Designing a nanobody against RsfS

A tyrosine on one of the target's helices is the landmark of this site, where the starting nanobody meets it with both side chains and backbone. The target is the ribosomal silencing factor RsfS from Coxiellaceae. All structures and binding effects described here come from prediction, not measurement.

Target sequence: MMSNALVKIIINTMRKHDGLRINNFNTTILSTLADYIIICSAVSERHASTLANKIVWQMKQCGTLCFSVEGNAKSGWILIDFLDIIVHIMLPDVRNFYNLEELWSM

Starting nanobody: QVQLVESGGGSVQAGGSLRLSCAASGNTSSIKQMGWFRQGPGKEREGVASILLLYSRTYYTDSVKGRFTISQDNAKNTIYLQMNSLKPEDTAMYFCAGARKLRGNGLLGGNADYWGRGTQVTVSS

Residues are numbered sequentially along each chain, not by an antibody scheme. Each mutant is built on and compared with the reference, the best design so far, which is initially the starting nanobody.

1. What happens on changing L to F at position 52? This binder leucine, in CDR2, rests against the target's W77. Result: The mutant ranks lower and cannot be placed reliably on the target. The larger, rigid ring may not fit beside the tryptophan.

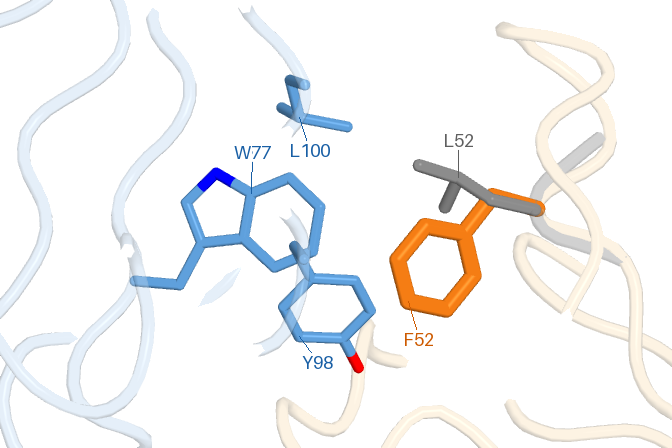
L to F at position 52, overlaid on the reference pose near target W77, Y98 and L100, with the old side chain gray, the new one orange and target residues blue. Throughout, dashed lines are the polar contacts of just the one model drawn; the text follows the consensus of the predictions, so the two can differ.

2. How does G to T at position 104 fare? This CDR3 glycine forms a backbone-to-backbone hydrogen bond with target S75. Result: Predicted affinity decreases, and the binding pose becomes uncertain. A side chain that branches next to the backbone may crowd this part of the loop.

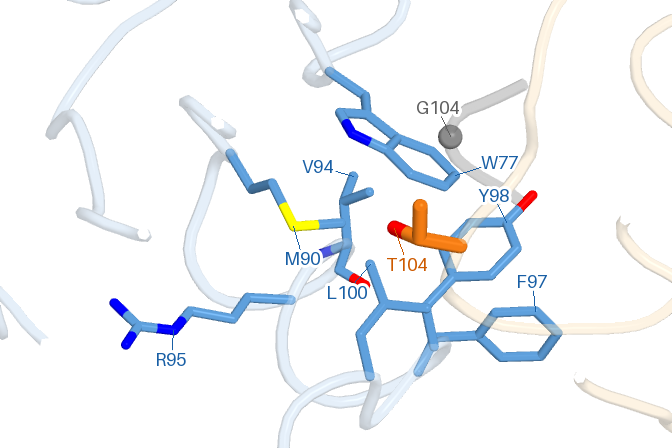
G to T at position 104, overlaid on the reference pose near target W77, V94, F97 and Y98.

3. What about L to I at position 102? The CDR3 leucine lies against target W77 and L79, and its backbone hydrogen-bonds to S75. Result: The mutation is predicted to be deleterious, leaving no dependable pose. Both side chains are equally large and nonpolar, so shape probably matters here.

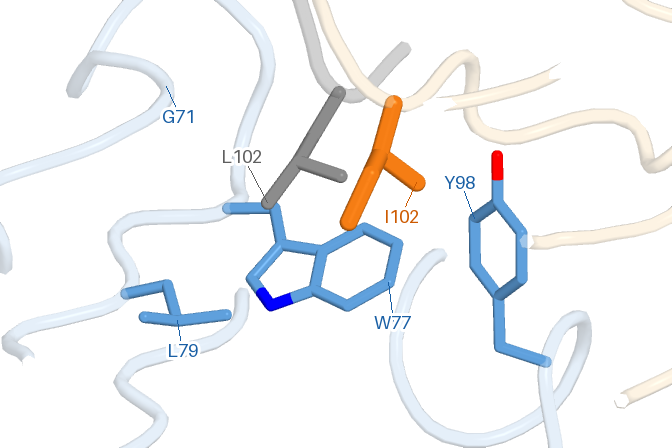
L to I at position 102, overlaid on the reference pose near target G71, W77 and L79.

4. What follows from Y to F at position 55? The CDR2 tyrosine nestles among target I37, H88, L100, L103 and W104, and hydrogen-bonds to H88. Result: This mutant comes out behind in the prediction, with its placement unresolved. Only the hydroxyl is removed, suggesting that the bond to H88 helps seat the ring.

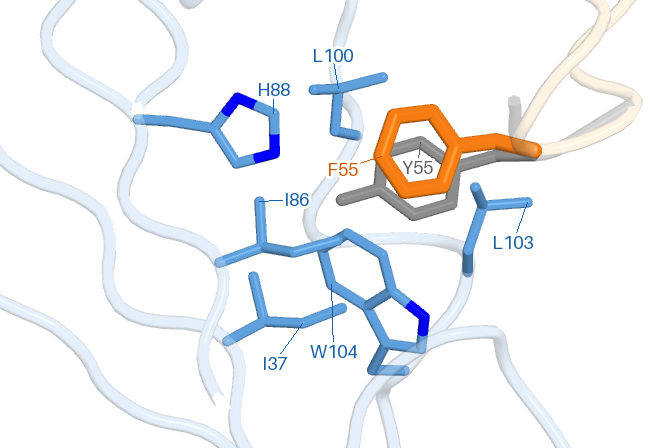
Y to F at position 55, overlaid on the reference pose near target I37, H88, L103 and W104.

5. How does L to W at position 102 compare? The ring replaces the binder leucine that touches target W77 and L79. Result: It ranks lower, and the modelled arrangement is unreliable. Tryptophan may be too bulky for the space leucine fills.

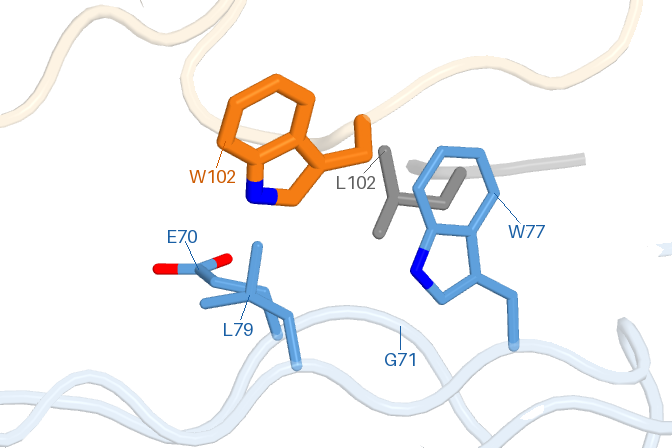
L to W at position 102, with target E70, G71, W77 and L79.

6. What do L to R at position 54, G to S at position 104 and G to P at position 106 do together? In the binder, L54 of CDR2 touches target L33, while G104 and G106 of CDR3 make backbone hydrogen bonds to target S75 and Y98, respectively. Result: Predicted affinity increases greatly, and this mutant becomes the reference. R54 forms salt bridges with target E70 and D81 and lies along L79 and I86. S104 only grazes target S75, V94, F97 and Y98, while P106 sits against F97 and Y98. Binder Y55 also gains contact with target L33, and the backbone of binder N105 now hydrogen-bonds to Y98. Charge pairing and a stiffer loop are plausible reasons, but no single mutation can take the credit.

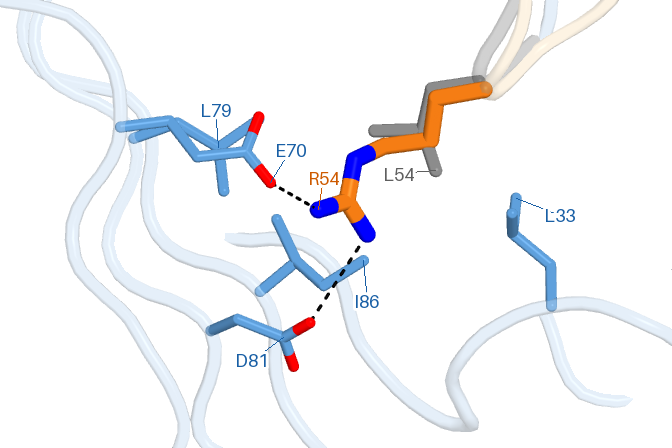
L to R at position 54, with target L33, E70, L79, D81 and I86.

7. What is the effect of L to A at position 102? The binder leucine now touches target E70, G71, W77 and L79, and keeps its backbone bond to S75. Result: The mutant falls far behind in the prediction and has no trustworthy pose. Alanine probably leaves a gap. With isoleucine and tryptophan also ranking lower, the position seems to need leucine's size and shape.

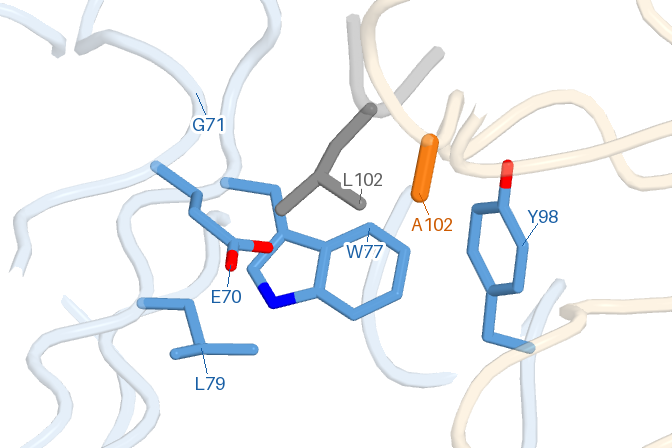
L to A at position 102, overlaid on the reference pose near target E70, G71, W77 and L79.

8. Where does R to H at position 57 lead? This CDR2 arginine forms a salt bridge with target E102 and leans on L103. Result: The mutation is predicted to diminish binding sharply. H57 touches both residues and hydrogen-bonds to the backbone of target Y98, but the salt bridge disappears, as does binder N105's bond to Y98. Histidine is shorter and mostly uncharged, so it is probably a poor partner for the glutamate.

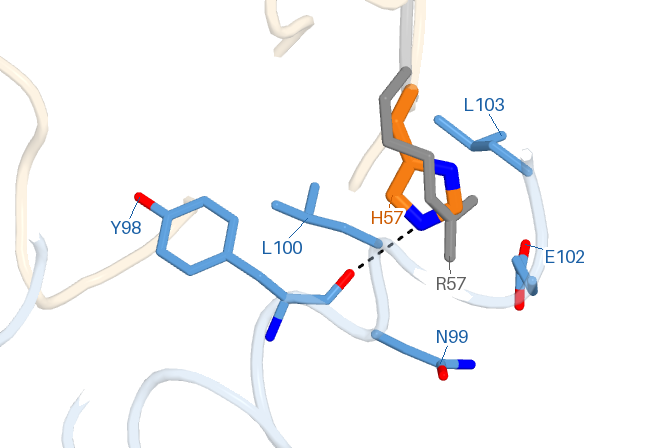
R to H at position 57, with target Y98, E102 and L103.

9. What comes of combining Y to D at position 55, R to I at position 57 and S to D at position 104? Binder Y55 occupies the largely nonpolar patch around target H88, R57 pairs with target E102, and S104 lightly brushes S75, V94, F97 and Y98. Result: The mutant ranks far lower, and its position on the target is unclear. Losing a ring and a salt bridge while placing acids near nonpolar surfaces could all contribute, but the effects cannot be separated.

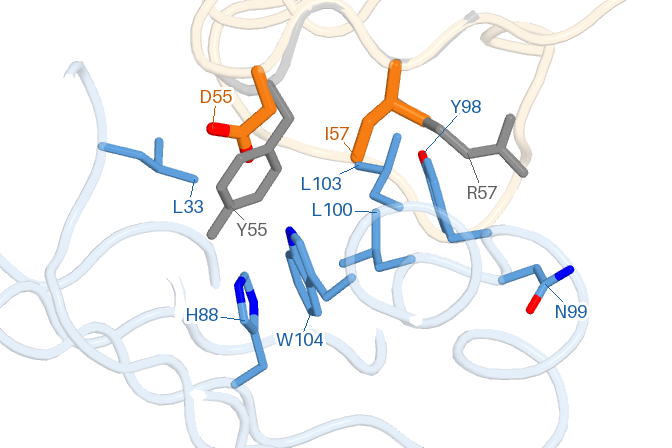
Y to D at position 55 and R to I at position 57, overlaid on the reference pose near target H88, L100, L103 and W104.

10. How does P to S at position 106 turn out? The CDR3 proline rests on the aromatic rings of target F97 and Y98. Result: Predicted affinity decreases steeply, and no reliable pose emerges. Serine offers less nonpolar surface and more backbone freedom, and either could matter.

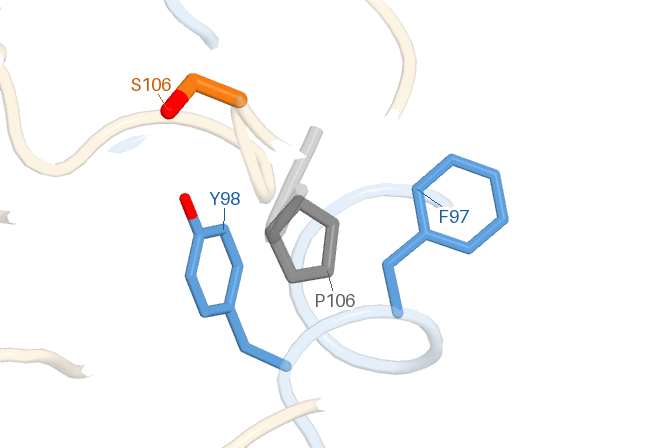
P to S at position 106, overlaid on the reference pose near target F97 and Y98.

11. And P to I at position 106? Here a branched, nonpolar side chain replaces the binder proline beside target F97 and Y98. Result: This too is predicted to be strongly deleterious, with the placement in doubt. Nonpolar character alone seems insufficient, which points to proline's compact ring or its restraint on the loop.

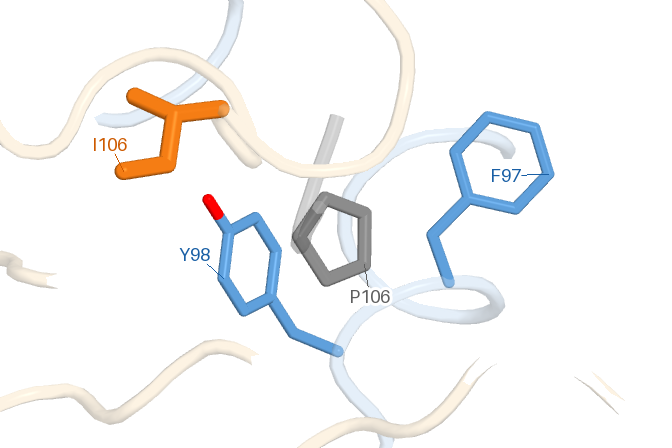
P to I at position 106, overlaid on the reference pose near target F97 and Y98.

12. What does Q to L at position 33 do? This CDR1 glutamine hydrogen-bonds to target Y98. Result: The mutant ranks much lower. The new leucine makes only faint contact with Y98, and binder N105 loses its backbone bond to that tyrosine. Leucine may be too short or too branched to support Y98.

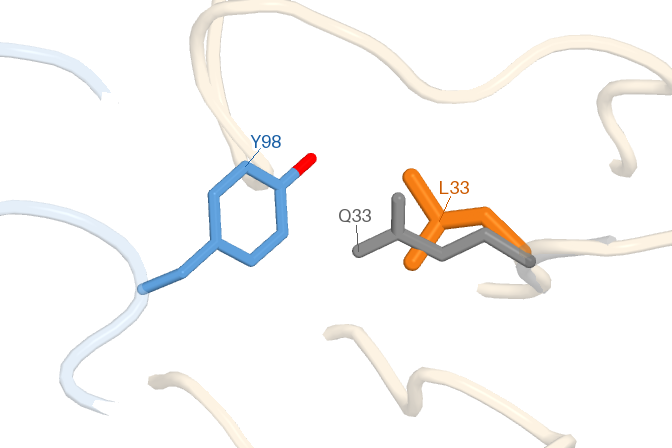
Q to L at position 33, with target Y98.

13. How is binding affected by Y to D at position 59? The CDR2 tyrosine lies against target Y98 and hydrogen-bonds to its backbone. Result: The change is predicted to diminish binding greatly, and the pose is no longer dependable. A short, charged aspartate probably can neither cover the ring nor reach the backbone.

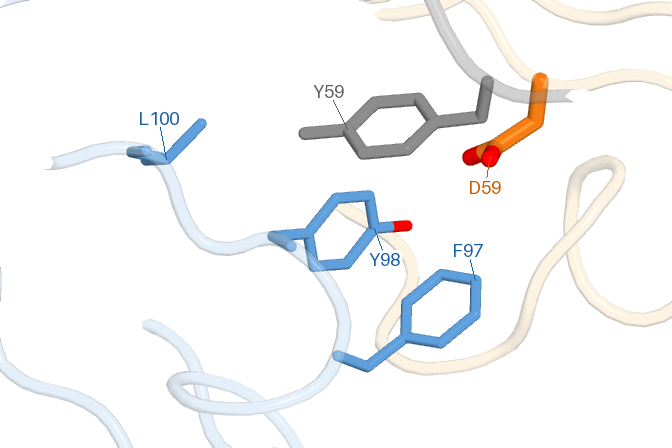
Y to D at position 59, with target F97, Y98 and L100.

14. What happens with R to K at position 57? The binder arginine pairs with target E102 and touches L103. Result: The mutant comes out ahead in the prediction and becomes the reference. K57 keeps both interactions and adds contact with target L100. Unlike histidine, lysine retains a full positive charge, and its slim chain may fit the leucines better than arginine does.

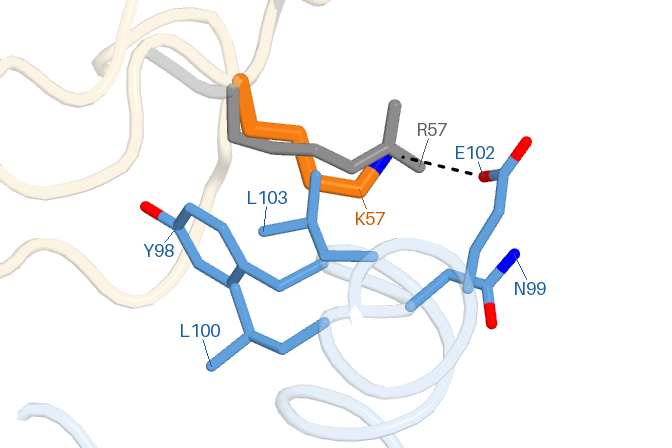
R to K at position 57, with target L100, E102 and L103.

15. What of R to V at position 103? This CDR3 arginine meets target Y98 through a backbone hydrogen bond. Result: The mutation is predicted to be beneficial and is carried into the reference. V103 makes the same bond, so the contacts do not explain the gain. Valine's branching may help hold the loop in shape.

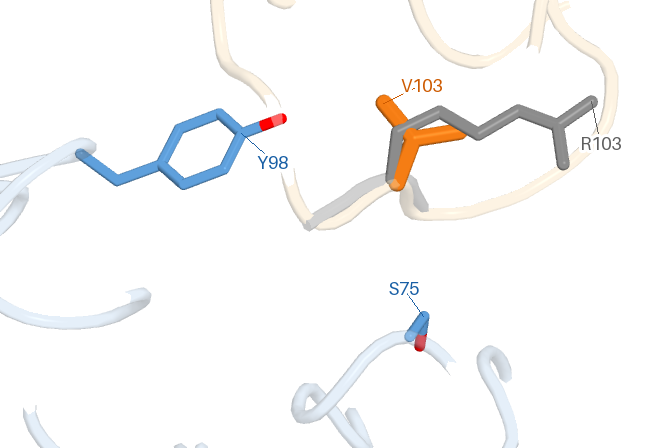
R to V at position 103, with target S75 and Y98.

16. How does Q to M at position 33 fare? The binder glutamine still hydrogen-bonds to target Y98. Result: The change is predicted to be roughly neutral, and the reference keeps glutamine. M33 trades the hydrogen bond for packing against Y98. Given the leucine result, a long side chain that reaches the tyrosine may matter more than polarity.

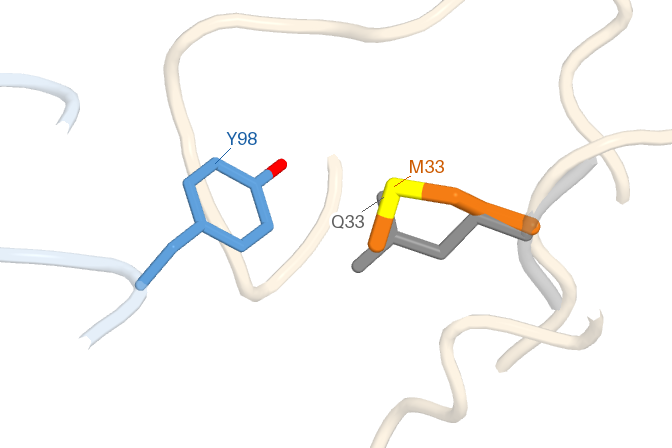
Q to M at position 33, with target Y98.

17. What follows from V to A at position 103? The binder valine's backbone hydrogen-bonds to target Y98. Result: Predicted affinity decreases, so valine stays. A103 preserves the bond, but binder Y55 loses contact with target L100. The effect is probably indirect, consistent with valine steadying the loop.

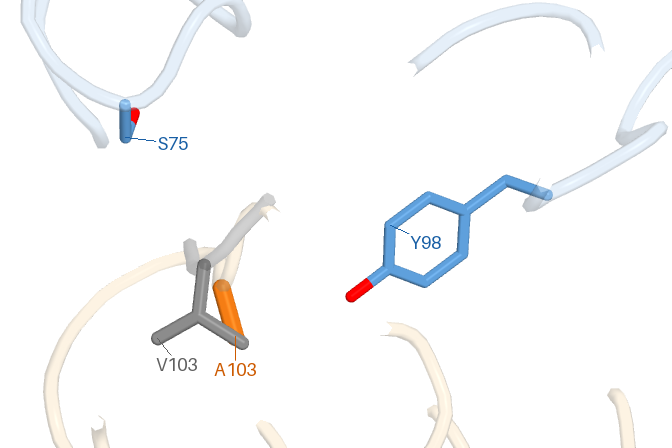
V to A at position 103, with target S75 and Y98.

The best design overall is mutant 15, which ranks far higher than the start and has a confidently predicted interface. It carries L to R at position 54, R to K at position 57, R to V at position 103, G to S at position 104 and G to P at position 106.

Final nanobody: QVQLVESGGGSVQAGGSLRLSCAASGNTSSIKQMGWFRQGPGKEREGVASILLRYSKTYYTDSVKGRFTISQDNAKNTIYLQMNSLKPEDTAMYFCAGARKLVSNPLLGGNADYWGRGTQVTVSS

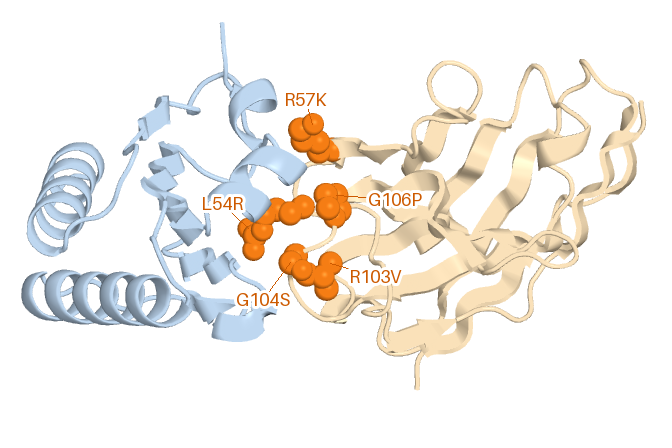
The whole final complex, with the target pale blue, the binder pale orange and the side chains that differ from the start as orange spheres.

The predictions favor a binder that surrounds target Y98, using glutamine or methionine at position 33, tyrosine at 59, proline at 106, and backbone hydrogen bonds from valine 103 and asparagine 105. They favor binder leucines at 52 and 102 against target W77, and a tyrosine at 55 that covers the nonpolar patch and hydrogen-bonds to H88. Positive charges complement the target's acids: the binder's lysine 57 pairs with E102, lysine 32 with E70, and arginine 54 with E70 and D81, although that arginine was introduced only in combination.

In the binder, the predictions argue against phenylalanine at 52 or 55, against reshaping leucine 102 and against replacing proline 106 with serine or isoleucine. They also disfavor leucine at 33, histidine at 57, aspartate at 59, alanine at 103 and, at least in the starting loop, threonine at 104.